Designing a minibinder against a Rubrobacter (2Fe-2S) ferredoxin domain-containing protein

Target sequence: MKVRPYDAHVLLCGGGDCKKRGSKEVRKVLKAELRAAGLNRDVRVDSVDCLGFCKHGPNAVVYGPNGHGGTWYLGLDEGKVPEVVSAHLKEGRPAGHLAAEYRPRKGAS

Starting binder: GPNPYVEQILEVTLDNGSKFIVYVIRDSDDLVEAFLFQAKAKKGQTLVFMMKDPKELKKAEKKLEKFAKKFKDNKLIIASNLREAEEKLEKLLQ

Predicted starting complex, target first:
């Protein structure tokens, strides 16, 4: 068994609607910005399905760094990614004006 | 709330090459919130959590019982250490 720690985890939507809205391009810019910031070995990026939120996509959830829980970013584009990388992933301060309010689940469908 | 504290984020690679992300969480309420989110975002995937405190782990398991039917599409592993996580993951893959 091998174990590799990460400082943060970005879950980027990769479902059909998010692909139509440019999630692949967002992922490319995100990885390029992480490499330019020296974070590409410390921040993990994975594509996930986007249930219930694809209409707002491309969307991401970021866990960490420094113990921060899931922060939602809805409606990402290539222009917004640099600030998410610099503020949230490098400085550890969620980009609050870009972040969406995540509502707690109320026993709903 | 919706932003649970996550102590560590680990990639675990099993001997057969299978990879899993393990979220290390201290508090049972934070684990429940992380599970509810990830079960929705990662439908059909195996979700792996580690809680070092056995008392908090038991609390988390009890709290999650009421959600079992709602998230039946996910496999859930909660372990107290990496060896236990490995054993449960290998058993799941058999």
């Amino acid at each position: 068994m091998k174990v590799r720690p990460y400082d943060a985890h970005v879950l980027l939507c990769g479902g059909g609607d998010c692909k139509k809205r440019g999630s692949k391009e967002v992922r490319k810019v995100l990885k390029a910005e992480l490499r330019a910031a020296g974070l590409n070995r410390d921040v993990r990026v994975d594509s996930v399905d986007c249930l219930g939120f694809c209409k707002h996509g491309p969307n991401a959830v970021v866990y960490g760094p420094n113990g921060h829980g899931g922060t939602w970013y809805l409606g990402l584009d290539e222009g917004k990614v640099p600030e998410v990388v610099s503020a949230h992933l490098k400085e550890g301060r969620p980009a609050g004006h870009l972040a969406a309010e995540y509502r707690p689940r109320k026993g709903a469908s | 709330g919706p932003n649970p504290y996550v102590e560590q984020i680990l990639e675990v690679t099993l001997d057969n090459g299978s990879k899993f992300i393990v979220y290390v969480i201290r508090d049972s309420d934070d684990l429940v919130e992380a599970f509810l989110f990830q079960a929705k975002a990662k439908k059909g995937q195996t979700l792996v959590f580690m809680m070092k405190d056995p008392k908090e782990l038991k609390k988390a398991e009890k709290k999650l019982e009421k959600f079992a039917k709602k998230f039946k599409d996910n496999k859930l592993i909660i372990a107290s250490n990496l060896r236990e996580a490995e054993e449960k993951l290998e058993k799941l893959l058999q």

All structures and binding effects described here are predictions, and none has been measured.

Step 1. The mutation is K to R at position 70, in the binder's second helix, where the lysine makes no lasting contact with the target. Computed binding is essentially unchanged, so the starting design remains the running best. The arginine finds no partner either, which probably explains why.

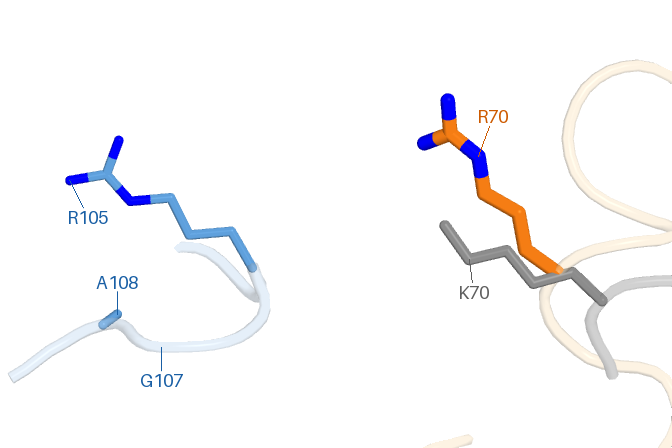
K to R at position 70, with the old side chain in gray, the new one in orange and target R105, G107 and A108 in blue. Each close-up shows one of several predicted models, with close polar atoms joined by dashes; only those that persist from model to model count as bonds in the text.

Step 2. Next is K to F at position 42, where a loop lysine only grazes target H9, L11 and V48. Computed binding goes up, and F42 joins the running best. The phenylalanine settles against target L11 and V48, a hydrophobic patch that likely suits a nonpolar ring better than a flexible, charged chain.

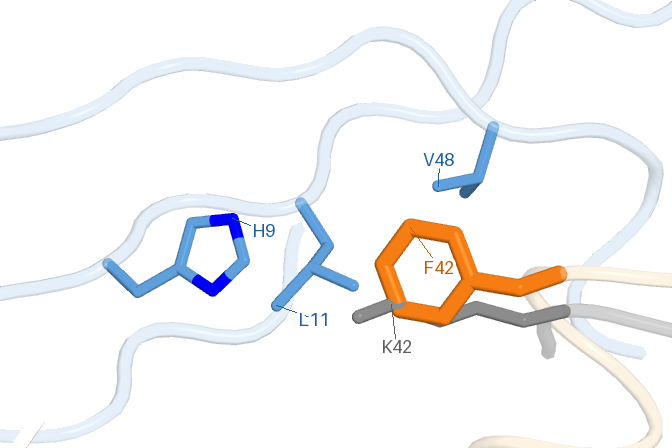
K to F at position 42, with target H9, L11 and V48.

Step 3. This step combines N to G at position 3, Y to K at position 5 and F to T at position 37. In the binder's N-terminal loop, N3 touches target G69 and hydrogen-bonds to the G70 backbone, while Y5 rests on target G67. F37, in the first helix, meets target W72. The set is predicted to stabilize the complex, and all three are kept. G3 and K5 only skim the target, T37 still meets W72, and target R103 gains a salt bridge with binder E33 and a hydrogen bond with the backbone of binder P2. Less bulk may let the helix seat better, but no single mutation can be credited.

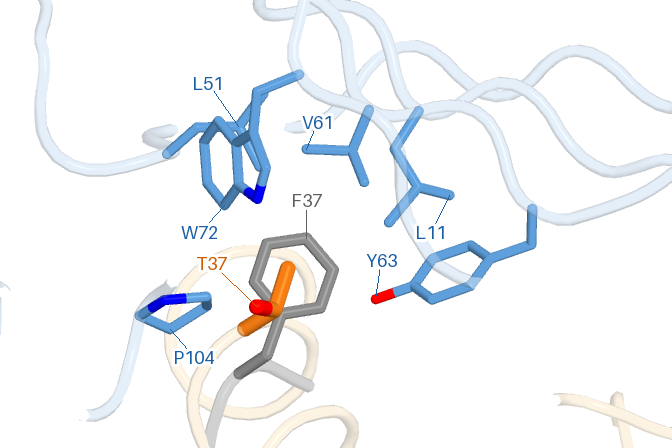
F to T at position 37, with target residues including V61, Y63 and W72.

Step 4. The mutations are P to S at position 4, E to D at position 33 and Q to L at position 38. P4 shares a backbone hydrogen bond with target G69. In the first helix, E33 pairs with target R103 and touches P104, while Q38 brushes target Y63. Computed binding holds level, and none is kept. D33 forms salt bridges with target R103 and R105, and L38 leans on Y63, but S4 loses the backbone bond. Gains and losses may cancel.

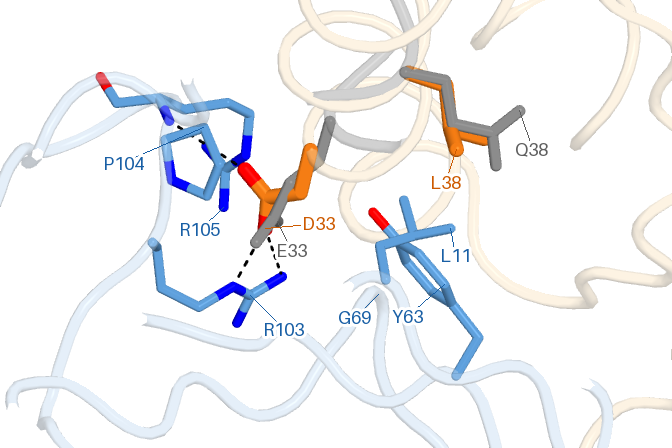
E to D at position 33 and Q to L at position 38, with target Y63, R103, P104 and R105.

Step 5. Here I to V at position 9 comes with D to G at position 29 and F to L at position 42. I9, on the first strand, nestles among target Y6, A8, H9 and Y63. D29 has no steady partner, and F42 covers target L11, D46 and V48. Computed binding goes down, so the running best stands. V9 loses A8 and Y63, L42 keeps only V48, and G29 just reaches target A108. Poorer hydrophobic filling at positions 9 and 42 is a plausible cause, though the salt bridge to target R103 also disappears.

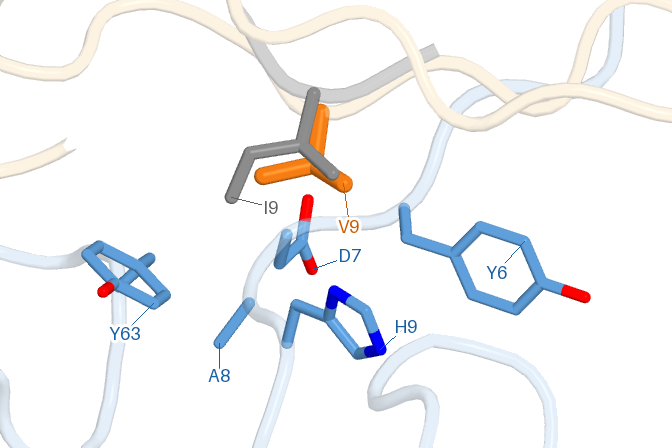
I to V at position 9, with target Y6, A8, H9 and Y63.

Step 6. This set is I to N at position 9, D to E at position 15 and A to V at position 34. I9 fills the site beside target Y6, loop residue D15 hydrogen-bonds to the backbone of target M1, and A34 lightly touches target Y63. Predicted to destabilize the complex, the set is dropped. E15 preserves its bond and V34 contacts Y63. N9 bonds to the Y63 backbone but gives up packing against A8, H9 and Y63, which suggests that a polar side chain is a poor trade there.

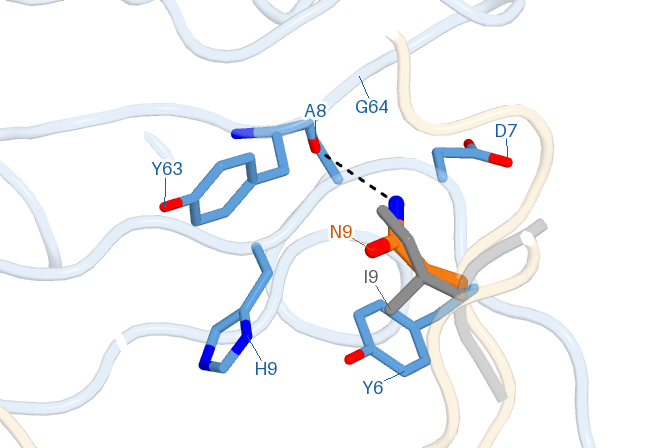
I to N at position 9, with target Y6, A8, H9 and Y63.

Step 7. Q to H at position 45 changes a loop residue with no regular target contact. There is no appreciable shift in computed binding, and Q45 stays. Histidine also remains unengaged, so the position probably contributes little.

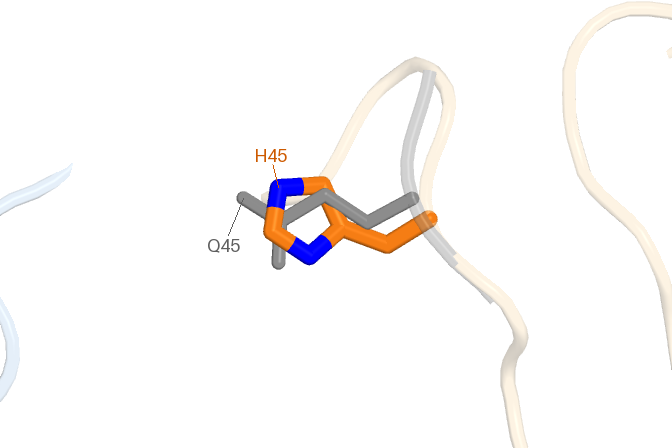
Q to H at position 45, with no target residue near enough to draw.

Step 8. The mutations are T to L at position 37, Q to M at position 38 and F to M at position 42. T37 touches target W72, Q38 grazes target Y63, and F42 lies across target L11, D46 and V48. Computed binding goes down sharply, and all are discarded. L37 adds target Y102 and M38 rests on Y63, but M42 retains only a faint touch on V48, and binder Y23 stops packing against target H9. Losing the ring at 42 may be costly, as may crowding along the helix.

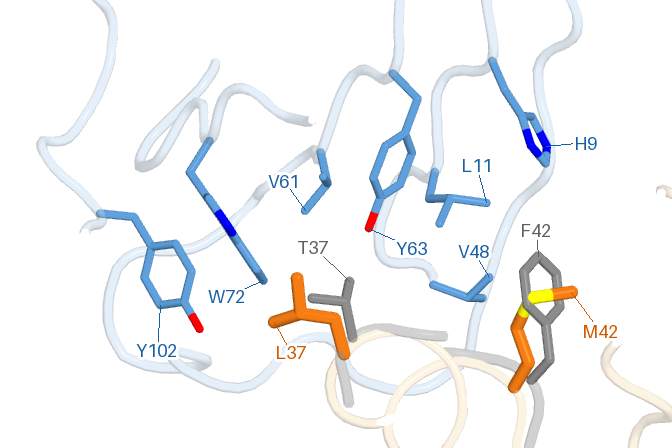
T to L at position 37 and F to M at position 42, with target L11, V48, W72 and Y102.

Step 9. L to F at position 82 alters the third helix, where leucine sits at the edge of target M1 and V3. Computed binding stays about the same, so L82 remains. The ring makes fuller contact with both, but extra packing at this end of the target apparently buys little.

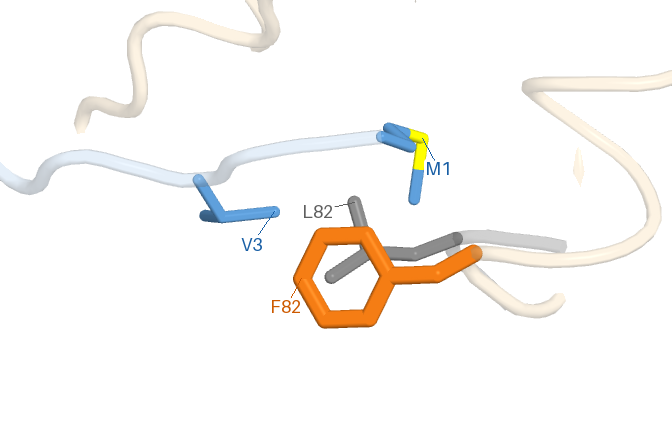
L to F at position 82, with target M1 and V3.

Step 10. K to A at position 40 trims a first-helix lysine that skims target C50. The predicted effect is neutral, and K40 stays. Alanine skims C50 too, suggesting that the long, charged side chain adds little in this design.

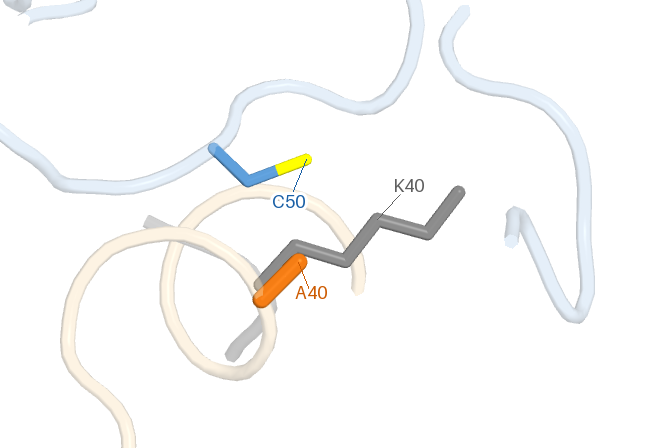
K to A at position 40, with target C50.

Step 11. A to Y at position 34 replaces a first-helix alanine in light contact with target Y63. The mutation is predicted to destabilize the complex and is not kept. Y34 presses against Y63, but binder V6 loses that same partner and binder Y23 loses its packing with target H9. The bulky ring probably displaces its neighbors. The set containing V34 in step 6 disturbs Y23 in the same way.

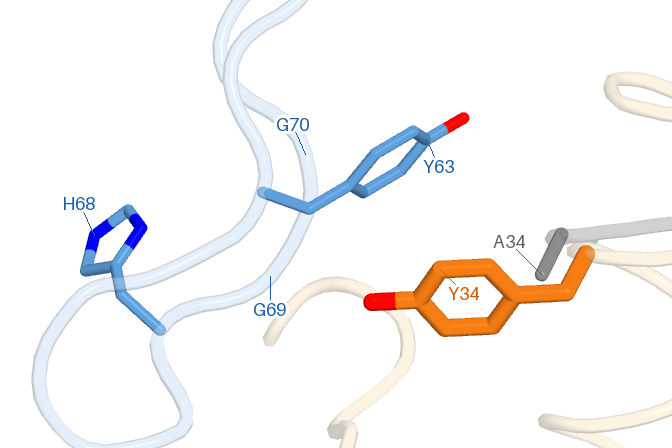
A to Y at position 34, with target Y63, H68, G69 and G70.

Step 12. This step brings A to G at position 41, M to I at position 50 and K to H at position 63. A41 ends the first helix and touches target V48, while M50 (third strand) and K63 (second helix) have no persistent target contacts. Computed binding goes up, and all three enter the running best. G41 makes a backbone hydrogen bond with target D49, and binder K5 gains one with target G67. I50 and H63 stay off the interface. Glycine may let the backbones approach more closely, although indirect effects of the other mutations cannot be excluded.

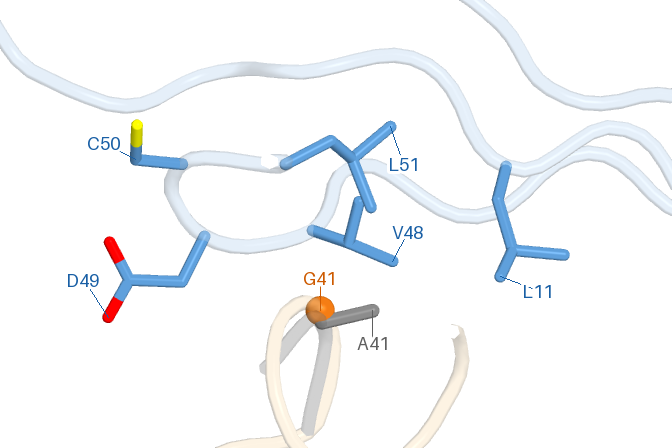
A to G at position 41, with target V48, D49, C50 and L51.

Step 13. Next come V to R at position 12, E to I at position 33 and Q to L at position 38. V12, on the first strand, contacts target M1, E33 contacts target P104, and Q38 brushes target L11 and Y63. The combination is predicted to destabilize the complex severely and is rejected. R12 reaches M1 and V3, I33 and L38 make only glancing contacts, and the binder's N-terminal loop loses contacts with target G67 and G69. Placing a charge among nonpolar residues or removing an acid near target R103 could each be responsible.

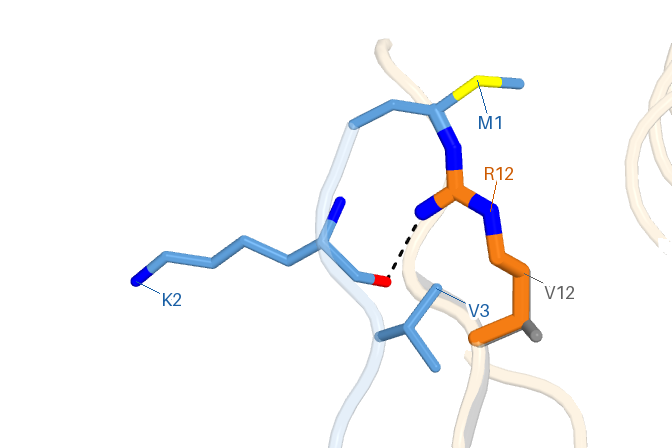
V to R at position 12, with target M1, K2 and V3.

Step 14. Y to S at position 23 changes a second-strand tyrosine that hydrogen-bonds to target H9 and lies against H9 and Y63. Computed binding goes down, so Y23 is retained. Serine makes no lasting contact. It still has a hydroxyl, but presumably lacks the reach and packing surface that the ring supplies.

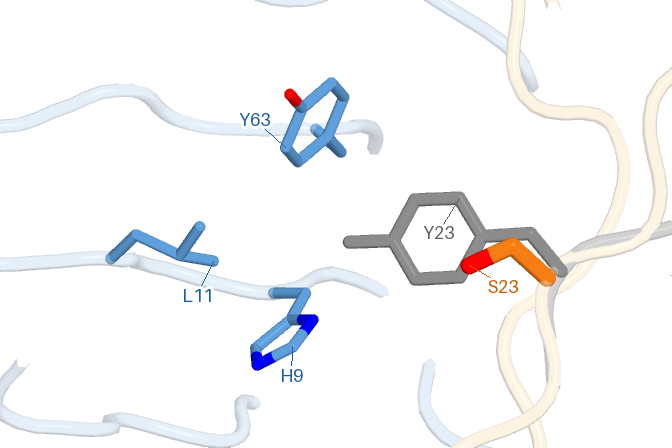
Y to S at position 23, with target H9, L11 and Y63.

Step 15. The mutations are K to T at position 5, T to L at position 37 and F to H at position 42. K5 has its backbone bond with target G67 and touches G69, T37 meets target V61 and W72, and F42 spans target H9, L11, D46 and V48. Computed binding goes down by a wide margin, leaving the running best in place. T5 loses the bond and H42 holds only V48, although L37 adds target L51. As in step 8, L37 arrives together with the loss of F42, so their effects cannot be separated, but the smaller, more polar ring likely covers the patch poorly.

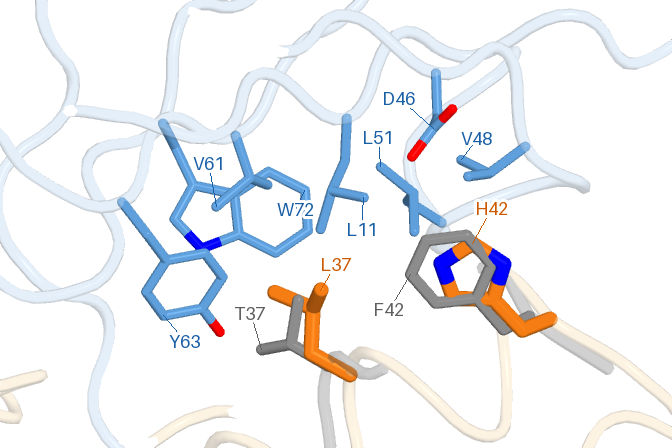
T to L at position 37 and F to H at position 42, with target L11, V48, L51, V61 and W72.

Step 16. I to Q at position 9 accompanies F to Y at position 67 and L to F at position 82. I9 sits among target Y6, A8, H9 and Y63, F67 in the second helix touches target A108, and L82 grazes target M1 and V3. Together they are predicted to destabilize the complex, and none is kept. Q9 hydrogen-bonds to the target backbone at Y6 and D7 but loses Y63, Y67 disengages, and F82 lies against M1 and V3. Since F82 alone is neutral in step 9, the added polarity at position 9 or 67 is the likelier cause.

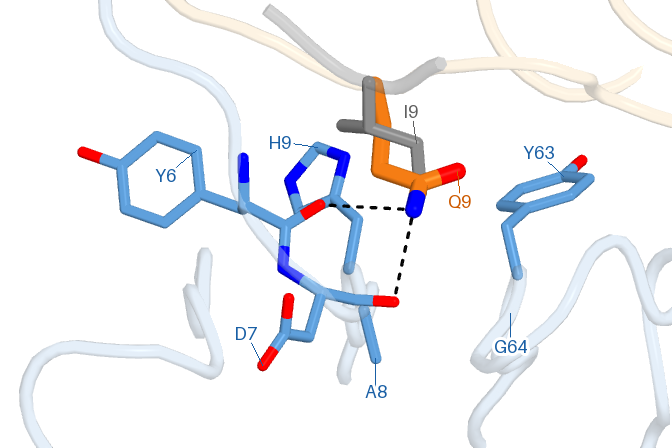
I to Q at position 9, with target Y6, D7, H9 and Y63.

The overall best is the design from step 12, with computed binding far above that of the start. It carries G3, K5, T37, G41, F42, I50 and H63.

Final binder: GPGPKVEQILEVTLDNGSKFIVYVIRDSDDLVEAFLTQAKGFKGQTLVFIMKDPKELKKAEKHLEKFAKKFKDNKLIIASNLREAEEKLEKLLQ

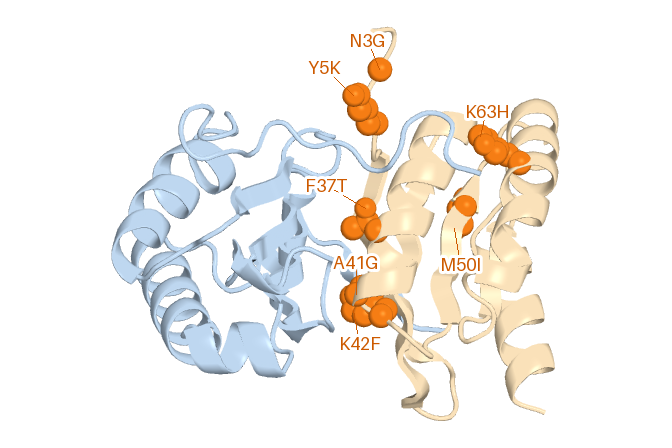
The final complex, with the target in pale blue, the binder in pale orange and the side chains that differ from the start as orange spheres.

For this target, the predictions favor a binder strand that pairs with the target's N-terminal segment, through backbone bonds from binder I9, E11 and T13 to target Y6, R4 and K2. Binder E11 adds a salt bridge with target R44. On that framework, they favor isoleucine at position 9, tyrosine at 23 to reach target H9 and Y63, and phenylalanine at 42 to cover target L11 and V48. Single mutations support Y23 and F42, while the case for I9 comes from combinations.

Along the first helix, the predictions lean toward small residues: alanine at 34 and, on the evidence of combined mutations only, threonine at 37 against target V61 and W72 and glycine at 41 beside target D49. They disfavor bulk at 34 and a short side chain at 23, and probably also smaller or more polar replacements at 9 and 42. Leucine at 37, arginine at 12 and isoleucine at 33 deserve caution, since each appears only in sets with large predicted losses.